Designing a minibinder for ribosomal protein bL21

The target is large ribosomal subunit protein bL21 from the PVC group.

Target sequence: METYAIVTAGGRQFRVTTGMVLDVDRLAEKPGKKVTLGPVLAGRGKGGFEVGRPELKGAKVMAEVVGPVRGKKVISYKFKRRKGYHRKIGHRQDLTRLKITEIKLNGA

Starting binder sequence: ENVKEIFEAIIELLKEASNPDDKLATITLLIDFLKEVRDQDDEFTKEEIKEYIEIIYNLLEKTGNPELAKFFLELIQ

Co-folded model of the target and the binder:
Amino acid sequence: METYAIVTAGGRQFRVTTGMVLDVDRLAEKPGKKVTLGPVLAGRGKGGFEVGRPELKGAKVMAEVVGPVRGKKVISYKFKRRKGYHRKIGHRQDLTRLKITEIKLNGA
Amino acid sequence: ENVKEIFEAIIELLKEASNPDDKLATITLLIDFLKEVRDQDDEFTKEEIKEYIEIIYNLLEKTGNPELAKFFLELIQ
């Protein structure tokens, strides 16, 4: 099974496969709702490679909202070496956890 | 031809990614593509694959991603 796609979600690009879980920037949809991620930029399916210019029109990556999660801090784990770290200024990245339910590419 | 079109499109995707992690996704696709081309069409593509590899390497260094450039070279071998 080698079907995957590169999809844009929340300004980021993700390489995804069906059944994969990923965390993207906050979406308005509630848990259990279906969403279409996009744009899809590229994919590899049974029919070969498909690459968009700039996006792969007709391709869809479908996901289901699992729920809200707290984001991983971008701060380097080097701060774990420092005692008395207190410069944490409200950097709660609100993320939405998604489960990829379907990757639909143009080729077979 | 079709190989060149796909290569150019992947290069454009690589340029548009601003984050090293995002570039990594595109690099993985690029490696898969180049290996598949190399396996299917040895005669013509050997010289072109070398050119493509150089283009990718130079692009990654030029955009401040020397570690990704080294990673790419290690994997494409």
């Amino acid at each position: 099974m080698e079907t995957y796609a590169i999809v844009t979600a929340g300004g980021r690009q993700f390489r995804v496969t069906t059944g994969m879980v990923l965390d993207v920037d906050r979406l308005a949809e509630k848990p259990g709702k279906k969403v279409t991620l996009g744009p899809v930029l590229a994919g590899r399916g049974k029919g070969g490679f498909e690459v968009g210019r700039p996006e792969l029109k007709g391709a869809k990556v479908m996901a289901e909202v699992v729920g809200p999660v707290r984001g991983k801090k971008v701060i380097s784990y080097k701060f774990k070496r420092r005692k008395g770290y207190h410069r944490k200024i409200g950097h709660r990245q609100d993320l939405t956890r998604l489960k990829i339910t379907e990757i639909k590419l143009n080729g077979a | 031809e079709n190989v060149k079109e796909i290569f150019e499109a992947i290069i454009e995707l690589l340029k548009e990614a601003s984050n090293p992690d995002d570039k990594l996704a595109t690099i993985t696709l690029l490696i898969d593509f180049l290996k598949e081309v190399r396996d299917q069409d040895d005669e013509f593509t050997k010289e072109e694959i070398k050119e493509y590899i150089e283009i990718i390497y130079n692009l990654l260094e030029k955009t401040g991603n020397p570690e990704l450039a080294k990673f790419f070279l290690e994997l494409i071998q």

Nothing here was measured: every structure and every effect on binding is a computed prediction.

Which direction does binding move when the starting binder, our first baseline, takes Ile6 to Phe, Ala25 to Asp and Thr26 to Tyr? Sharply downward, in the prediction. The original residues only graze the target, with binder Ala25 near target Ile6 and Arg15. A charged aspartate may sit poorly beside that isoleucine, but this design cannot be placed reliably on the target, so the cause stays open.

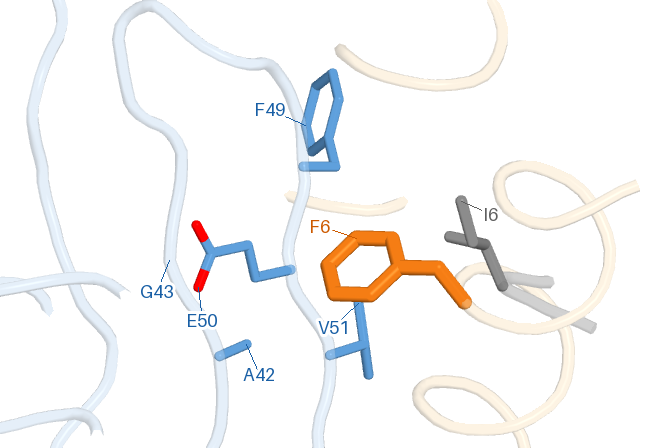
Binder Ile6 to Phe, overlaid on the baseline pose near target Phe49 and Val51, with the old side chain gray, the new one orange and target residues blue. Each close-up shows one of several predicted models, with close polar atoms joined by dashes; the description keeps to bonds found in a majority of the models.

Can you tell whether Glu5 to Gln with Ala9 to Asp damages the interface? Yes, predicted binding suffers badly, and no trustworthy complex emerges. In the binder's first helix, Glu5 brushes target Arg53, while Ala9 rests against target Val51 and Arg53. Aspartate might seem a good partner for arginine, but burying its charge against valine could cost more than the pairing returns.

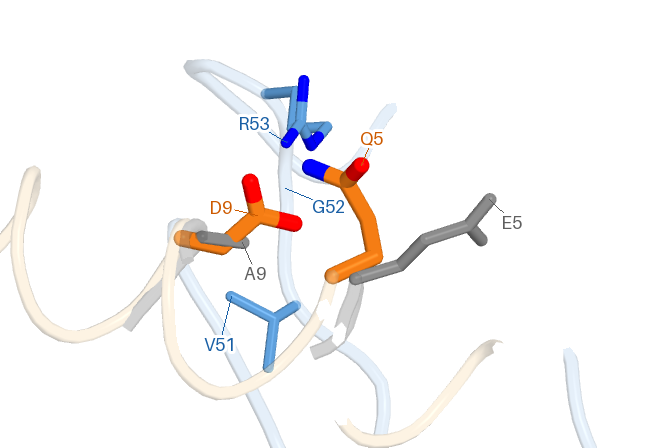
Binder Ala9 to Asp and Glu5 to Gln, overlaid on the baseline pose beside target Val51, Gly52 and Arg53.

Does a design with Glu5 to Asn, Ala9 to Tyr and Leu29 to Pro lose affinity? Yes, a large loss is predicted, with no dependable binding position. Binder Leu29, in the second helix, nestles against target Tyr4, Ile6 and Phe49. Proline offers less hydrophobic surface and disrupts helices, making it a plausible culprit, though the other substitutions may contribute.

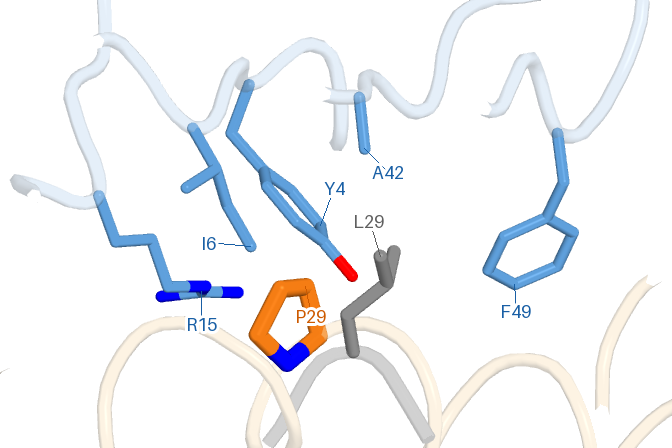
Binder Leu29 to Pro, overlaid on the baseline pose near target Tyr4, Ile6 and Phe49.

Which way does binding go with Ala9 to Gln, Ala17 to Gln and Glu36 to Tyr? The prediction is downward. Binder Gln17, in a loop, gains a hydrogen bond to target Gln13, but binder Gln9 keeps target Val51 while losing Arg53. Binder Tyr36 still meets target Phe49 but cannot form the glutamate's salt bridge to Arg44. Binder Asp32 also loses its bridge to target Arg15, and these losses seem to outweigh the gains.

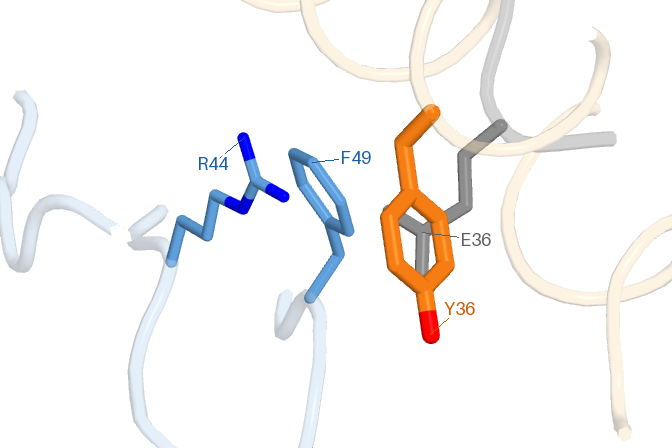
Binder Glu36 to Tyr beside target Arg44 and Phe49.

Would you say that Glu5 to Leu, Leu29 to Met and Glu36 to Lys harm the interface? Yes, binding is expected to suffer greatly. Binder Lys36 would put a positive charge where glutamate pairs with target Arg44, and Met29 may fit the target's hydrophobic patch differently from leucine. Without a reliable complex, both explanations remain inferences.

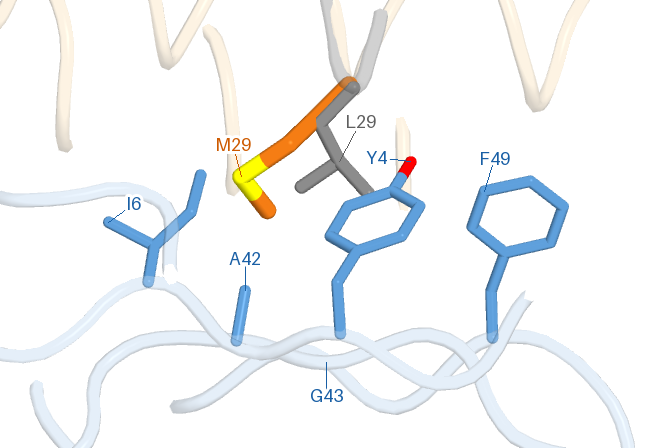
Binder Leu29 to Met, overlaid on the baseline pose near target Tyr4, Ile6 and Phe49.

Does the Glu16 to Arg design lose affinity for the target? No, it gains predicted affinity and becomes the baseline. In the first helix, glutamate hardly reaches target Pro54, whereas arginine lies against it, probably because its longer chain can cover the proline ring. Elsewhere, binder Glu5 gains a backbone hydrogen bond with target Arg53, and binder Ala25 settles onto target Ile6.

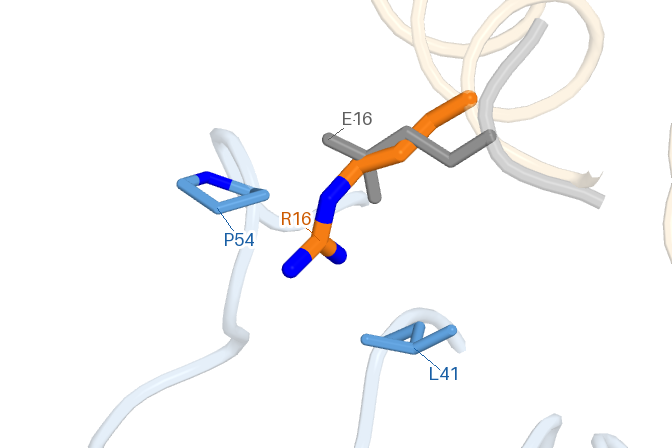
Binder Glu16 to Arg beside target Leu41 and Pro54.

Where does binding move when Ile10 to Met, Asn19 to Arg and Glu54 to Arg are added? Strongly upward in the prediction, and all three join the baseline. Binder Ile10 contacts target Val51, while Met10 reaches target Phe49 too, as suits a long, flexible, hydrophobic side chain. Binder Arg19, in the loop, lies against target Arg12 despite their like charges, and binder Arg54, in the third helix, makes no lasting contact. Methionine offers the simplest explanation, but it is not tested alone.

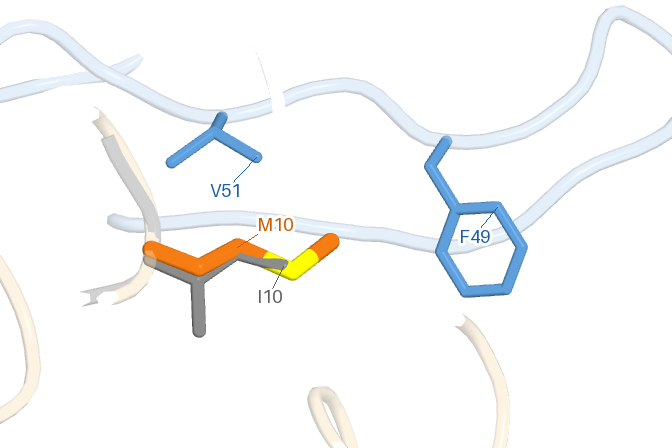
Binder Ile10 to Met beside target Phe49 and Val51.

Can you judge whether Asp21 to Glu, Leu29 to Phe and Glu61 to Lys damage the interface? Yes, modelled binding suffers severely. Binder Phe29 touches more of the target than leucine does, adding Ala42, Gly43 and Val51. Yet binder Met10 loses target Phe49, binder Thr28 loses target Arg15, and binder positions 21 and 22 lose their salt bridges to target Arg12. The bulky ring may push its neighbors out of place. Binder position 61 has no steady contact either way.

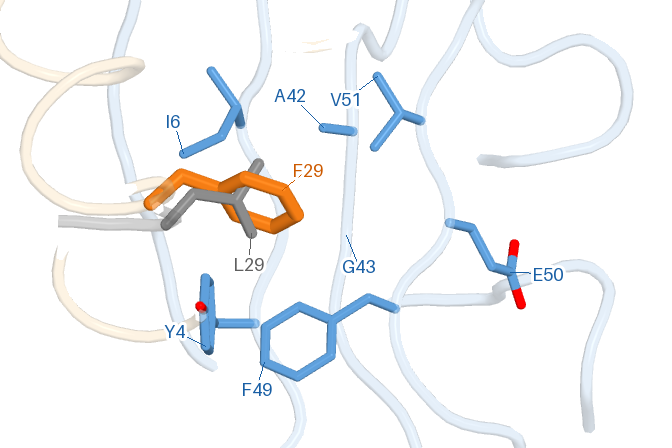
Binder Leu29 to Phe among target Tyr4, Ile6, Ala42, Gly43, Phe49 and Val51.

Does Asp21 to Asn, on its own, cost affinity? No, predicted affinity is roughly preserved, and the baseline keeps Asp21. This second-helix aspartate forms a salt bridge with target Arg12, while neutral asparagine makes no persistent contact. That bridge therefore appears to contribute little.

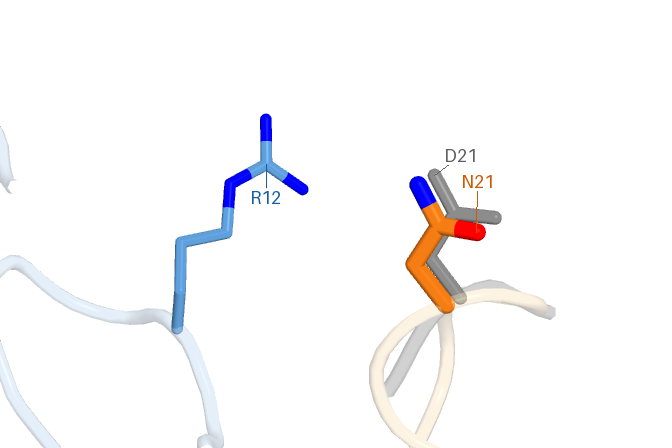
Binder Asp21 to Asn near target Arg12.

Which direction does binding take with Ala25 to Gly and Leu29 to Phe? Steeply downward, as computed. Glycine removes the methyl group resting on target Ile6 and may loosen the helix. Binder Phe29 again spreads its contacts while binder Met10 loses target Phe49, and binder Arg16 also leaves target Pro54. The repetition suggests that phenylalanine is too large here, although neither design isolates it.

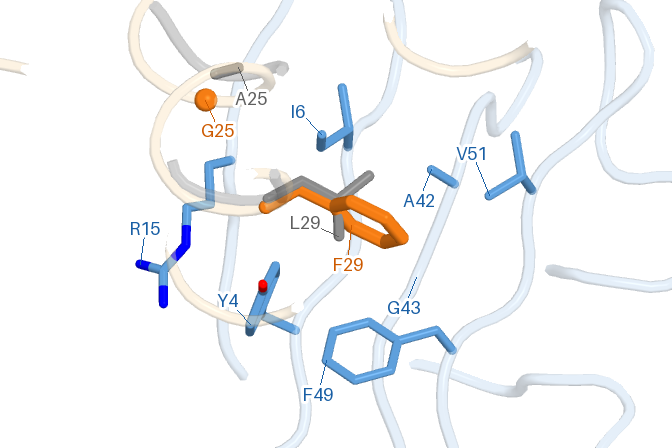
Binder Leu29 to Phe and Ala25 to Gly near target Tyr4, Ile6, Arg15 and Phe49.

Would you expect Asp22 to Thr, Thr26 to Ser and Asp32 to Tyr to hurt the interface? Yes, predicted binding deteriorates greatly, leaving the binder's placement uncertain. In the baseline, binder Asp22 pairs with target Arg12 and hydrogen bonds to the backbone of target Gln13. Binder Asp32 hydrogen bonds to target Tyr4 and forms salt bridges with target Arg15 and Arg44. Removing both carboxylates probably strips the second helix of polar anchors on this arginine-rich surface.

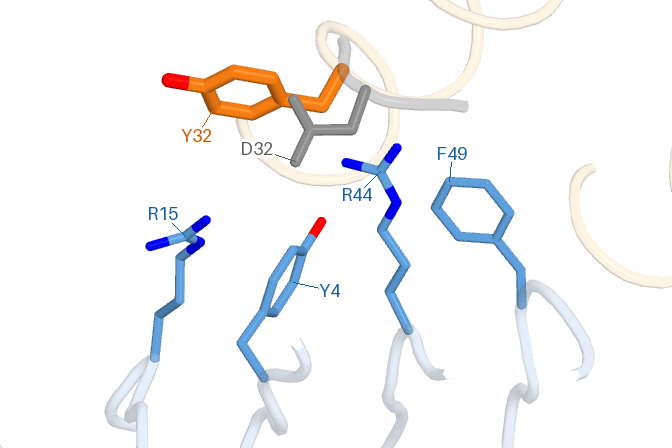
Binder Asp32 to Tyr, overlaid on the baseline pose near target Tyr4, Arg15, Arg44 and Phe49.

Is affinity lost with Met10 to Gln and Arg19 to Glu? Yes, the computed loss is large, and no convincing complex forms. Binder Glu19 looks like a natural partner for target Arg12, but it comes with a polar amide replacing the methionine that covers target Phe49 and Val51. Losing that hydrophobic contact may dominate, though the two effects cannot be separated.

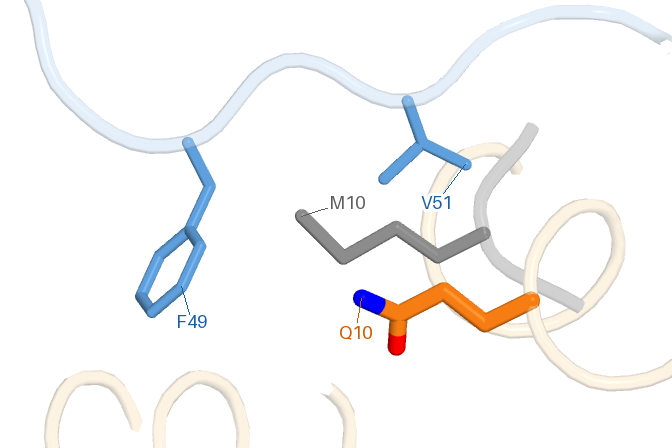
Binder Met10 to Gln near target Phe49 and Val51.

Which way does binding shift with Asp32 to Met and Glu36 to Met? Far downward in the prediction, with no reliable placement. Both binder acids touch target Phe49, which methionine might suit, but both also form salt bridges with target Arg44. The result suggests that this end of the interface needs polar partners.

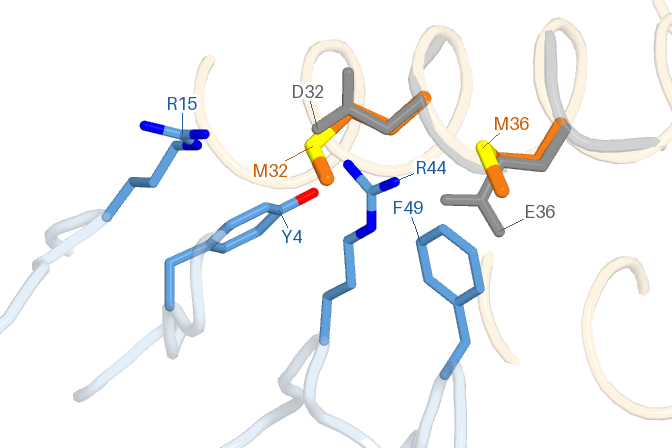
Binder Asp32 to Met and Glu36 to Met, overlaid on the baseline pose near target Tyr4, Arg15, Arg44 and Phe49.

Can you tell whether Thr26 to His with Glu36 to Thr damages the interface? No, the pair is predicted to benefit binding, and both enter the baseline. Where binder Thr26 only skims the target, His26 lies against target Ile6 and Leu41 and hydrogen bonds to Gln13, a double role suited to a polar ring. Binder Thr36 keeps target Phe49 and trades the salt bridge with Arg44 for a hydrogen bond. Binder Leu13 gains contact with target Val51 and Pro54, while binder Asp21 and Asp22 lose their bridges to target Arg12. Closer packing seems to compensate, though either substitution could be responsible.

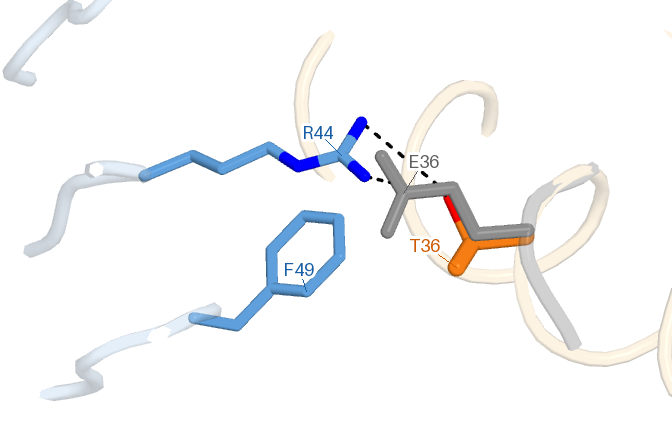
Binder Glu36 to Thr beside target Arg44 and Phe49.

Does a design with Met10 to His, Arg19 to Gln and Asp22 to Pro give up affinity? Yes, a great deal by prediction, and its bound position is unresolved. Histidine brings polarity to target Phe49 and Val51, glutamine replaces the arginine lying against target Arg12, and proline lacks the side chain to hydrogen bond with the backbone of target Gln13. Any of these could matter.

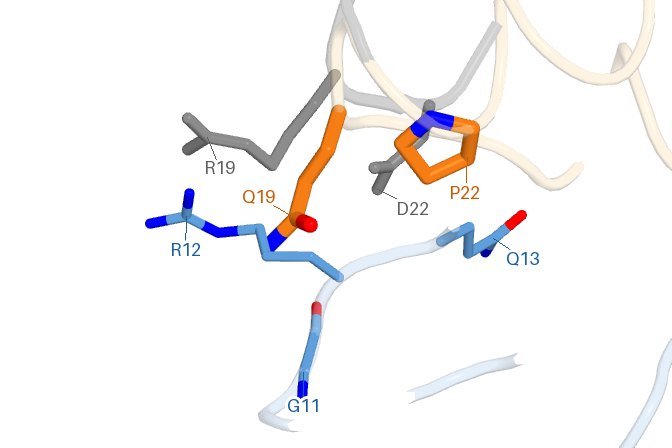
Binder Asp22 to Pro and Arg19 to Gln, overlaid on the baseline pose near target Gly11, Arg12 and Gln13.

Which direction does binding move with binder Ile6 to Leu? Nowhere; the prediction stays about flat, and the baseline keeps isoleucine. Leucine rests on target Val51, whereas isoleucine only brushes target Val51 and Arg53. Binder Ala9, Met10 and Leu13 already contact that valine, so further coverage may add little.

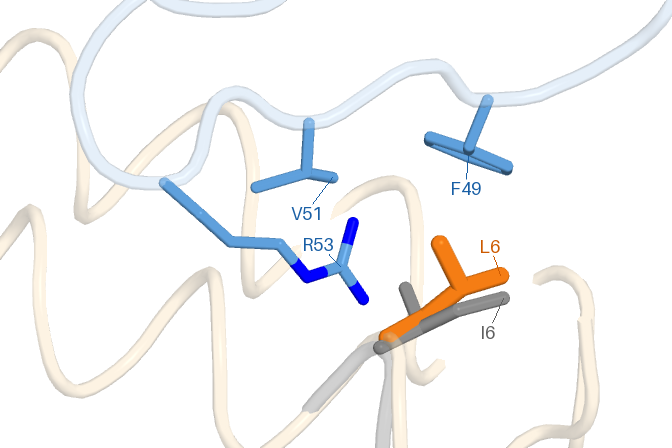
Binder Ile6 to Leu near target Phe49, Val51 and Arg53.

The best design overall carries Ile10 to Met, Glu16 to Arg, Asn19 to Arg, Thr26 to His, Glu36 to Thr and Glu54 to Arg. It is predicted to bind far better than the start, with a confidently modelled interface.

Final binder sequence: ENVKEIFEAMIELLKRASRPDDKLAHITLLIDFLKTVRDQDDEFTKEEIKEYIRIIYNLLEKTGNPELAKFFLELIQ

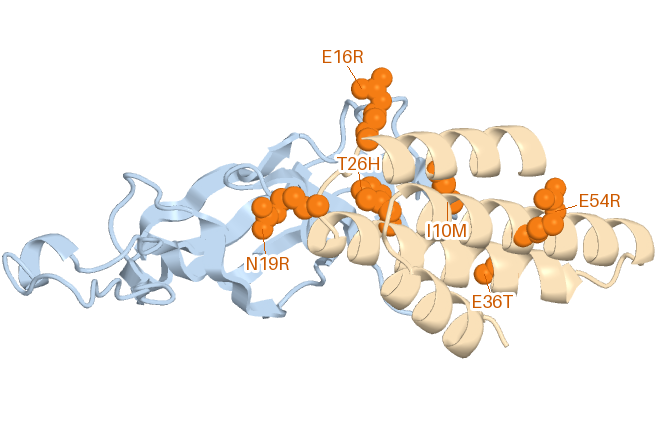
The whole final complex, with the target pale blue, the binder pale orange and side chains that differ from the start as orange spheres.

The predictions favor a binder whose first two helices cover the hydrophobic face of the target's strands, formed by Tyr4, Ile6, Leu41, Phe49 and Val51. On the binder, that means small alanines at 9 and 25, a flexible hydrophobic methionine at 10, leucines at 13 and 29, and phenylalanine at 33. Binder Arg16 extends the packing to target Pro54 and is the only gain traced to a single substitution.

Around this core, the favored side chains both pack and hydrogen bond: binder Asp22 and His26 with target Gln13, binder Asp32 with target Tyr4, and binder Thr36 with target Arg44, which also pairs with the charge of binder Asp32. Salt bridges to target Arg12 appear dispensable.

The predictions argue against larger residues at binder position 9, polar ones at 10, phenylalanine at 29, proline in the second helix, and side chains at 32 and 36 that leave target Arg44 without a polar partner. These warnings come from combined substitutions, so each is an inference.